# Substitutions in a nanobody against a YlxR domain-containing protein

The target, a YlxR domain-containing protein from unclassified Chloroflexota, poses a problem of mixed chemistry. Its binding site combines arginine-rich strands, glycine-rich loops and a helical surface, with acidic residues among the basic ones. A binder that covers these groups must make up for the water it displaces while fitting both long, flexible side chains and stretches of nearly bare backbone.

Target sequence: MPQKRTPIRTCVGCGAERAKRELVRIVRTPEGTVVADATGKRSGRGAYLDPSPDCLDKGLAGGKLDHALDLQTPIAEEDRARLEEDVRRLAEERKKVLEIRR

Starting nanobody (VHH): QVKLQESGGGLVQPGGSLRLSCASSVPLDENFKMGWYRQAPGKQRELVAGISGSGTANYADSVKGRFTISRDDAKNTVFLQMNSLTTEDTAVYYCNAVRREGNDNDAYWGQGTQVTVSS

Predicted structure:
Amino acid sequence: MPQKRTPIRTCVGCGAERAKRELVRIVRTPEGTVVADATGKRSGRGAYLDPSPDCLDKGLAGGKLDHALDLQTPIAEEDRARLEEDVRRLAEERKKVLEIRR
Amino acid sequence: QVKLQESGGGLVQPGGSLRLSCASSVPLDENFKMGWYRQAPGKQRELVAGISGSGTANYADSVKGRFTISRDDAKNTVFLQMNSLTTEDTAVYYCNAVRREGNDNDAYWGQGTQVTVSS
């Protein structure tokens, strides 16, 4: 029987291909706010990012994340600050989950 | 993996013309929005021209009337015709592809081609 493969997405920061579940979805909501979408269920245009501060910095540099989200204006400074905090939190939570499953 | 390769950059005099090409390693179709960006030294990368999967073009105000983006999906190629160039058009020009996958996008960039407009 053919085996279904996990969907693959490209990290907007570093360009690496990863299983979708290994990445965090960043979404531009219909209201224009840019947020991390931990559940994957928020409405809006999404793009994927490795949950690390390094990849977030790379995605923000040169407007790569702006472009992937079809933004017409730069990401608001408040949204950038919140994304930085959310990405750090999600990376920490992923690390804890992996440690518990041992 | 989508790979993009730019060509056609070079040195040109003010008032001159240049045509950039971008070849895609995969077939282009209506799920691909293509574009050209440029980055001058010390500045942020900026959109120059975009073209949707349906062929609708949009342009930065600074290039309207002088630049034309087009795509030839049969040849997996996107073009930027640049006319009436000025020194302010000097930059590295990057080809970009955005592939739609449901509600999400994957973005791909070429390595860039230098355009230099010198008096």

Residues are numbered sequentially along each chain, not by an antibody scheme. All structures and effects described here come from computation, not laboratory measurement.

At the start, the nanobody's third complementarity-determining loop (CDR3) supplies most of the interface, reaching target R9, T10, R25, R45, G46, Y48, A68 and D70. Binder Y37 and N96 hydrogen bond to H67 on a target helix, and K33 in CDR1 forms a salt bridge with target D70.

## Trial 1: V98D and N105D

With V98D and N105D in CDR3, predicted affinity decreases sharply from that of the starting design. Binder V98 grazes target H67, while N105 lies against target R45 and A68 and hydrogen bonds to D70 and the backbones of G46 and A68. The variant has no reliable modelled placement. Adding negative charges near target D70 may be costly, but this trial cannot divide the loss between them.

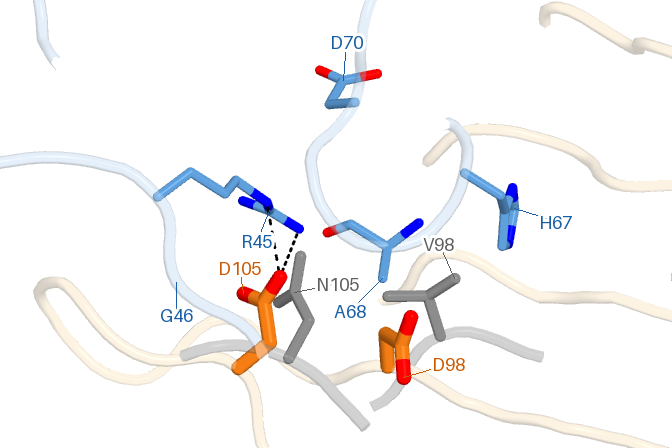
Binder substitutions V98D and N105D, with old side chains in gray, new ones in orange, and target R45, G46, H67, A68 and D70 in blue. In every panel, a dashed line is a polar contact in that particular model; the text goes by what most predictions agree on, which may be fewer bonds.

## Trial 2: K33R and D106Y

Combining K33R in CDR1 with D106Y in CDR3 is predicted to impair binding. Originally, binder K33 pairs with target D70, and D106 rests on target R9 and hydrogen bonds to the T10 backbone. Arginine keeps the charge but changes its shape, whereas tyrosine replaces a small acid with a bulky ring. Either could disturb the fit, and the new contacts are uncertain.

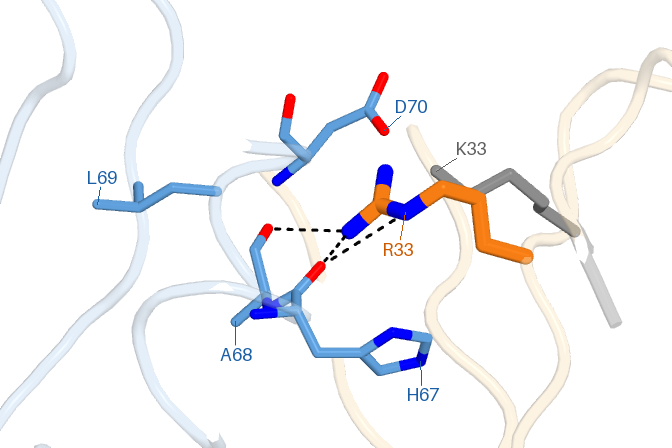
Binder K33R with target H67, A68, L69 and D70.

## Trial 3: N105D

N105D alone makes computed binding go down. The variant cannot be placed with confidence, but chemistry suggests a cause: aspartate cannot donate asparagine's hydrogen bond to the target A68 backbone, and it would repel target D70. The loss is smaller than in trial 1, which implies that V98D does further harm there.

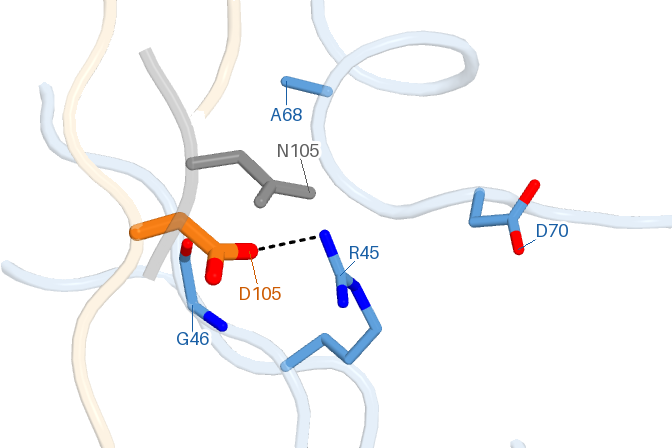
Binder N105D with target R45, G46, A68 and D70.

## Trial 4: D104S

The CDR3 variant D104S underperforms the starting design in silico. Binder D104 forms a salt bridge with target R25, hydrogen bonds to Y48 and sits against G46. Serine is shorter and neutral, so it probably cannot replace these interactions, although no dependable structure shows what it does instead.

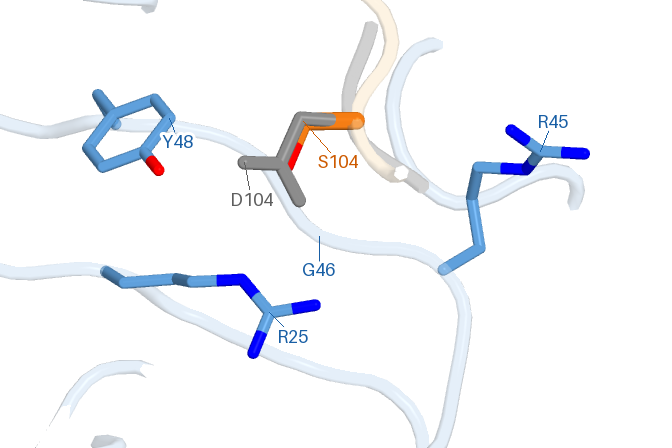
Binder D104S with target R25, R45, G46 and Y48.

## Trial 5: N105L

Predicted binding is weaker with N105L. Leucine lacks the amide that hydrogen bonds to target D70 and the A68 backbone, and its shape may fit too poorly to compensate. This remains an inference, since the modelled complex is uncertain. The starting sequence is still the best design so far.

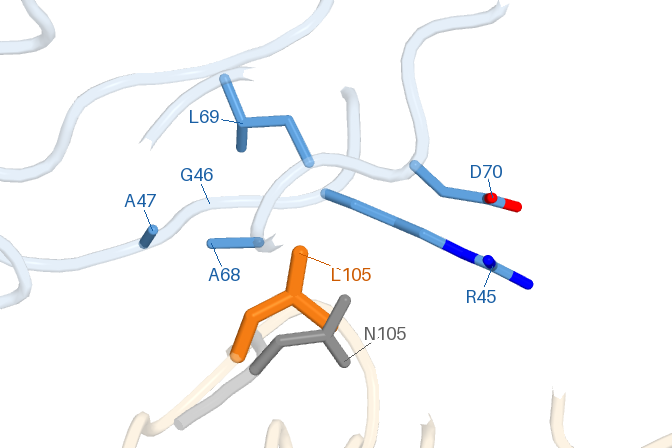
Binder N105L with target R45, G46, A47, A68, L69 and D70.

## Trial 6: V98I and E101S

When V98I and E101S enter CDR3 together, predicted affinity increases. Where valine only brushes target H67, the larger isoleucine lies against both H67 and A68. Serine at binder position 101 gives up a salt bridge with target R9 and hardly reaches that residue.

The binder framework also gains contacts: Y37 meets target K64, the backbone of the binder's own R45 hydrogen bonds to K64, and L47 forms a backbone hydrogen bond with target G62. Better seating on the helix is a plausible explanation, though neither substitution is tested alone. Both are carried forward.

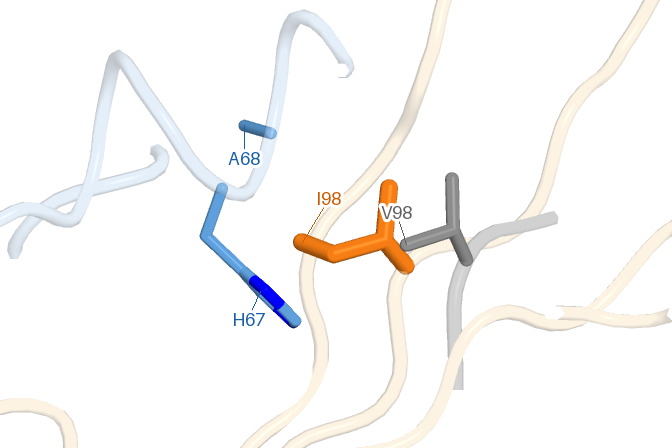
Binder V98I with target H67 and A68.

## Trial 7: I98L

I98L is predicted to improve binding further. Both side chains contact target H67 and A68, so the contacts alone do not explain the gain. Leucine has the same volume but branches one carbon farther from the backbone, which may suit the helix surface better. The best design so far now carries L98 and S101.

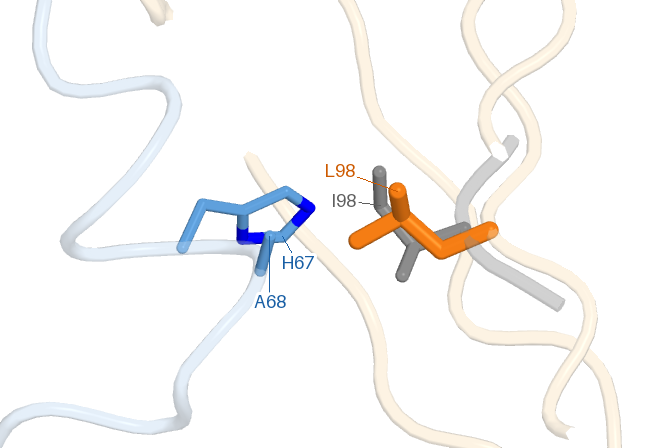
Binder I98L with target H67 and A68.

## Trial 8: R100V and A107L

Computed binding goes down steeply with R100V and A107L in CDR3. Valine removes a positive charge near target R45, which might seem helpful, but scarcely touches that residue. Leucine at 107 keeps the backbone hydrogen bond to target T10, yet leans on H67 where alanine meets V12.

Meanwhile, binder L98 loses contact with target H67 and binder Q44 with target A61, although binder N96 gains a hydrogen bond to H67. The new leucine may compete with L98 for the histidine, but R100V could also contribute.

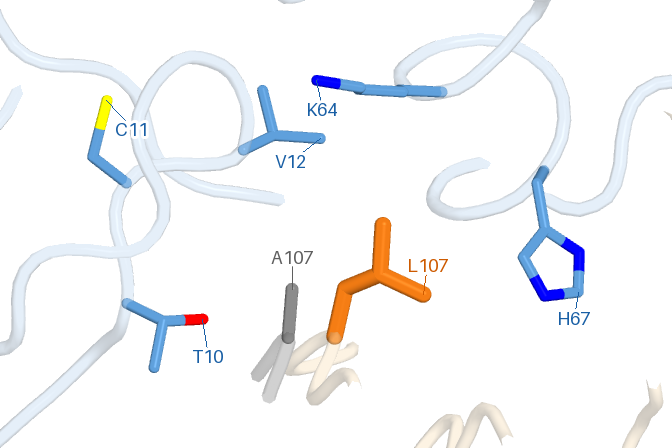
Binder A107L with target T10, C11, V12, K64 and H67.

## Trial 9: N105I and D106L

The pair N105I and D106L underperforms the best design so far in silico. Isoleucine keeps the backbone pairing with target G46 and touches target R45, but loses the hydrogen bond to A68. Leucine still contacts target R9, without the salt bridge to R9 or the hydrogen bonds to T10 that D106 makes in this background. Binder D104 also loses its hold on target G46. These polar losses probably outweigh the added nonpolar contact.

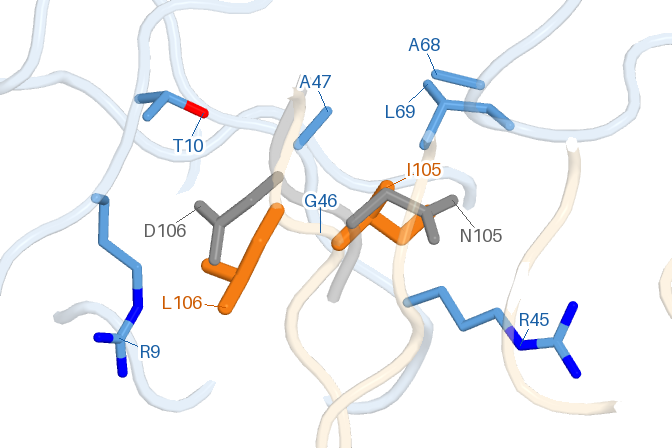
Binder N105I and D106L with target R9, T10, R45, G46, A47, A68 and L69.

## Trial 10: G35A and R100G

G35A in CDR1 and R100G in CDR3 make predicted binding much weaker. Binder G35 lies just within reach of target H67, and R100 sits near the like charge of target R45. With no trustworthy structure for the variant, the cause stays open: an added methyl group could crowd the histidine, or glycine could make CDR3 too flexible.

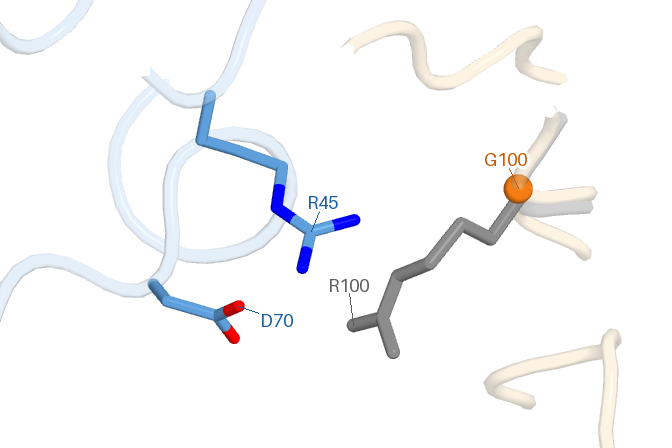
Binder R100G with target R45 and D70.

## Trial 11: K33R and D106Y

K33R and D106Y, now made in the design carrying L98 and S101, are predicted to impair binding severely. Here binder K33 supplements its salt bridge to target D70 by lying against H67 and hydrogen bonding to its backbone, while D106 engages target R9 and T10. The variant again has no reliable placement. The larger penalty than in trial 2 may reflect a more developed network to disrupt.

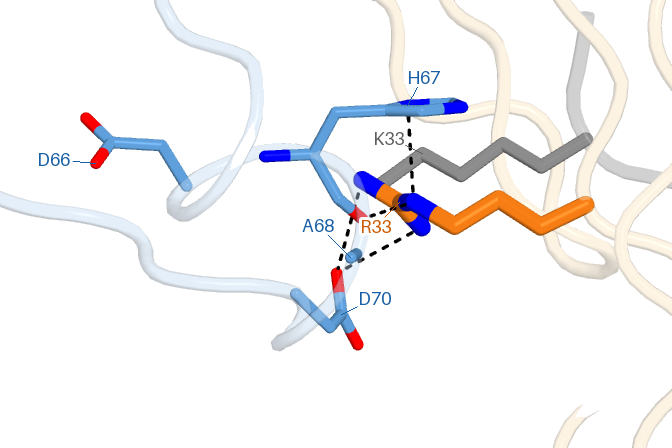
Binder K33R with target D66, H67, A68 and D70.

## Trial 12: N105V

With N105V, computed binding goes up. Valine preserves the backbone pairing with target G46 and trades the hydrogen bond to A68 for contact with target A47. The amide is therefore dispensable in this design. A compact, uncharged side chain seems to fit, and valine's preference for extended backbone conformations may support pairing with the target strand.

Leucine and isoleucine may be too large, although leucine is tested in a different background and isoleucine only alongside D106L. V105 joins L98 and S101 in the best design so far.

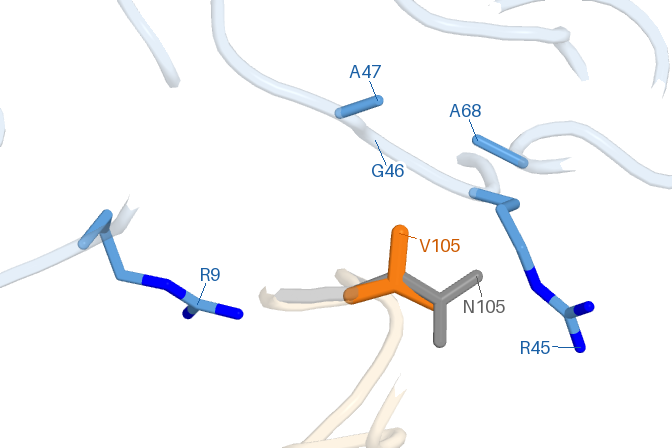
Binder N105V with target R9, R45, G46, A47 and A68.

## Trial 13: N31R

N31R in CDR1 leaves predicted affinity essentially unchanged. Neither side chain makes a persistent contact with the target, which probably explains why the added size and charge matter so little. The substitution is not kept.

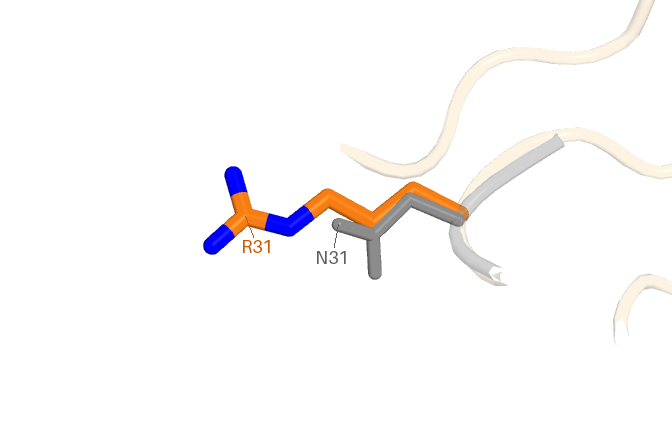
Binder N31R, with no target residue close enough to be drawn.

## Trial 14: L98S

L98S brings a large decrease in predicted affinity. Leucine covers target H67 and A68, and a small, polar serine offers little surface to take its place. Although the variant's contacts are uncertain, this single substitution shows how strongly the prediction depends on binder position 98.

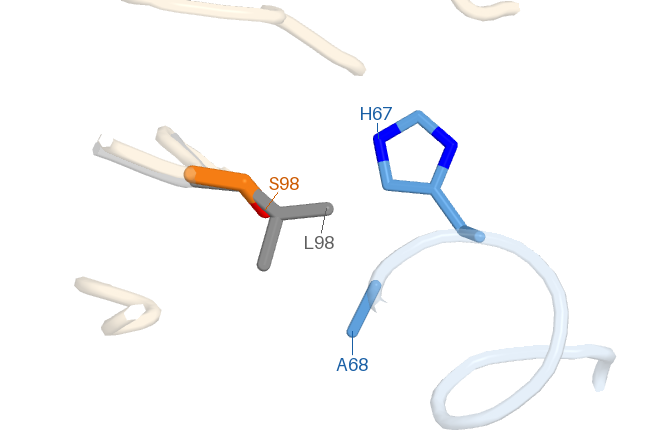
Binder L98S with target H67 and A68.

## Trial 15: L98H and D106W

Predicted binding is far weaker with L98H and D106W. Histidine still meets target H67 and A68, but with a more polar surface. Tryptophan rests on target R9 and hydrogen bonds to the I8 backbone, giving up the salt bridge and the bonds to T10. Binder D104 also loses target G46, and binder R45 loses its bond to target K64. Bulk appears to be a poor replacement for matched chemistry, though the two effects cannot be separated.

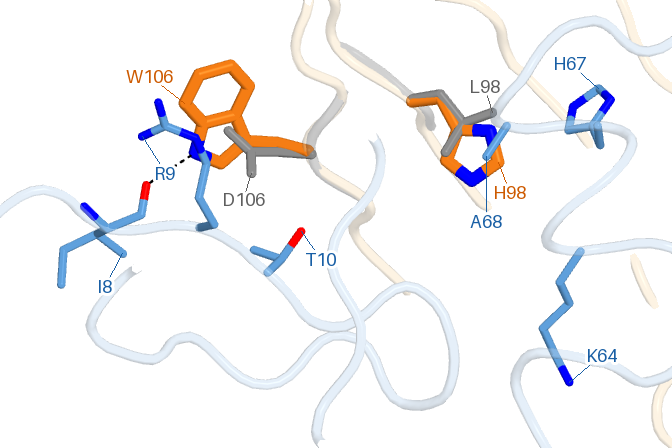
Binder L98H and D106W with target I8, R9, T10, K64, H67 and A68.

## Trial 16: G50N and D106S

The variant with G50N in CDR2 and D106S in CDR3 underperforms by a wide margin in silico. Binder position 50 only skims target H67, before and after. Serine at 106 touches target T10 but loses the aspartate's salt bridge and hydrogen bonds. Binder Y108 gains contact with T10, while the framework's hydrogen bonds to target G62 and K64 disappear. The missing carboxylate, a shift caused by the larger residue at 50, or both may be responsible.

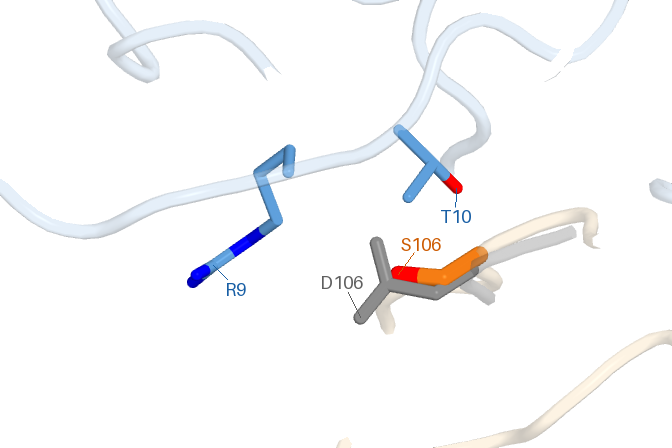
Binder D106S with target R9 and T10.

## Trial 17: L98V and V105D

After L98V and V105D, computed binding goes down greatly. The substitutions shorten the side chain lying on target H67 and A68 and put a charge where valine meets target A47. No dependable complex emerges, but both changes run against the preferences suggested by earlier trials. Neither is kept.

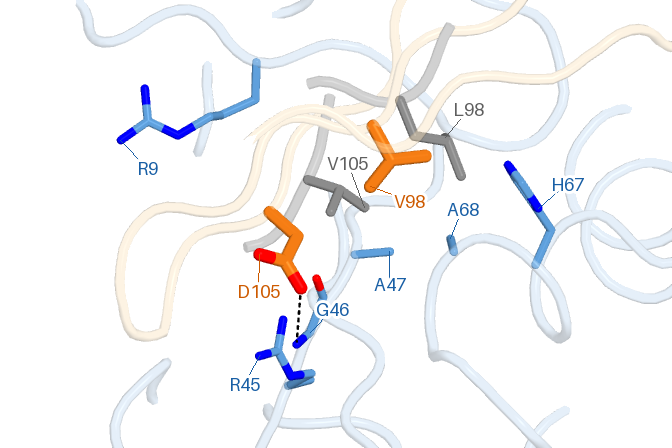
Binder L98V and V105D with target R9, R45, G46, A47, H67 and A68.

## The design with V98L, E101S and N105V

The best design overall is that of trial 12. Its predicted binding is much stronger than that of the starting nanobody, and its interface is modelled with confidence.

Final sequence: QVKLQESGGGLVQPGGSLRLSCASSVPLDENFKMGWYRQAPGKQRELVAGISGSGTANYADSVKGRFTISRDDAKNTVFLQMNSLTTEDTAVYYCNALRRSGNDVDAYWGQGTQVTVSS

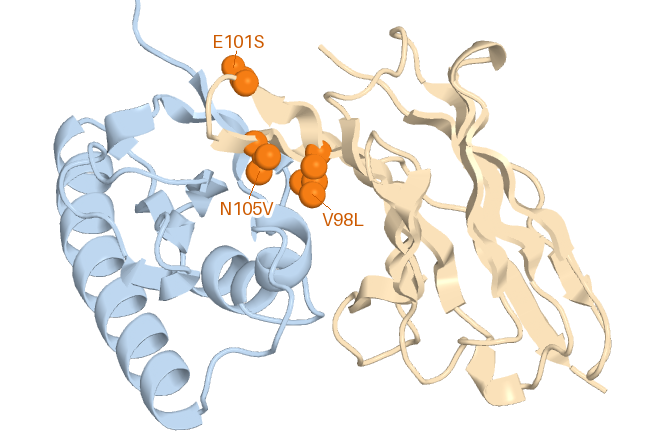
The whole final complex, with the target in pale blue, the binder in pale orange, and the side chains changed by V98L, E101S and N105V as orange spheres.

## What this target wants from a binder

The predictions favor nonpolar side chains of particular shapes at two CDR3 positions: leucine at 98, against target H67 and A68, and valine at 105, against target A47. They also favor aspartates facing the target's arginines, with binder D104 engaging R25 and Y48, and D106 engaging R9 and T10. The case for D106 is less direct, because it is only ever replaced alongside another residue.

Around these positions, the modelled interface relies on backbone hydrogen bonds from binder residues 103 and 105 to target G46, and from 107 to target T10. Binder K33 supplies a positive charge for target D70, while framework residues including Y37, L47 and W109 cover the target surface around G62, K64 and H67.

The predictions argue against serine or aspartate at binder position 98, aspartate or leucine at 105, and loss of the acid at 104. More tentatively, since the evidence comes from paired substitutions, they disfavor replacing binder K33, R100 or D106, or enlarging G35, G50 or A107, the small binder residues near target H67.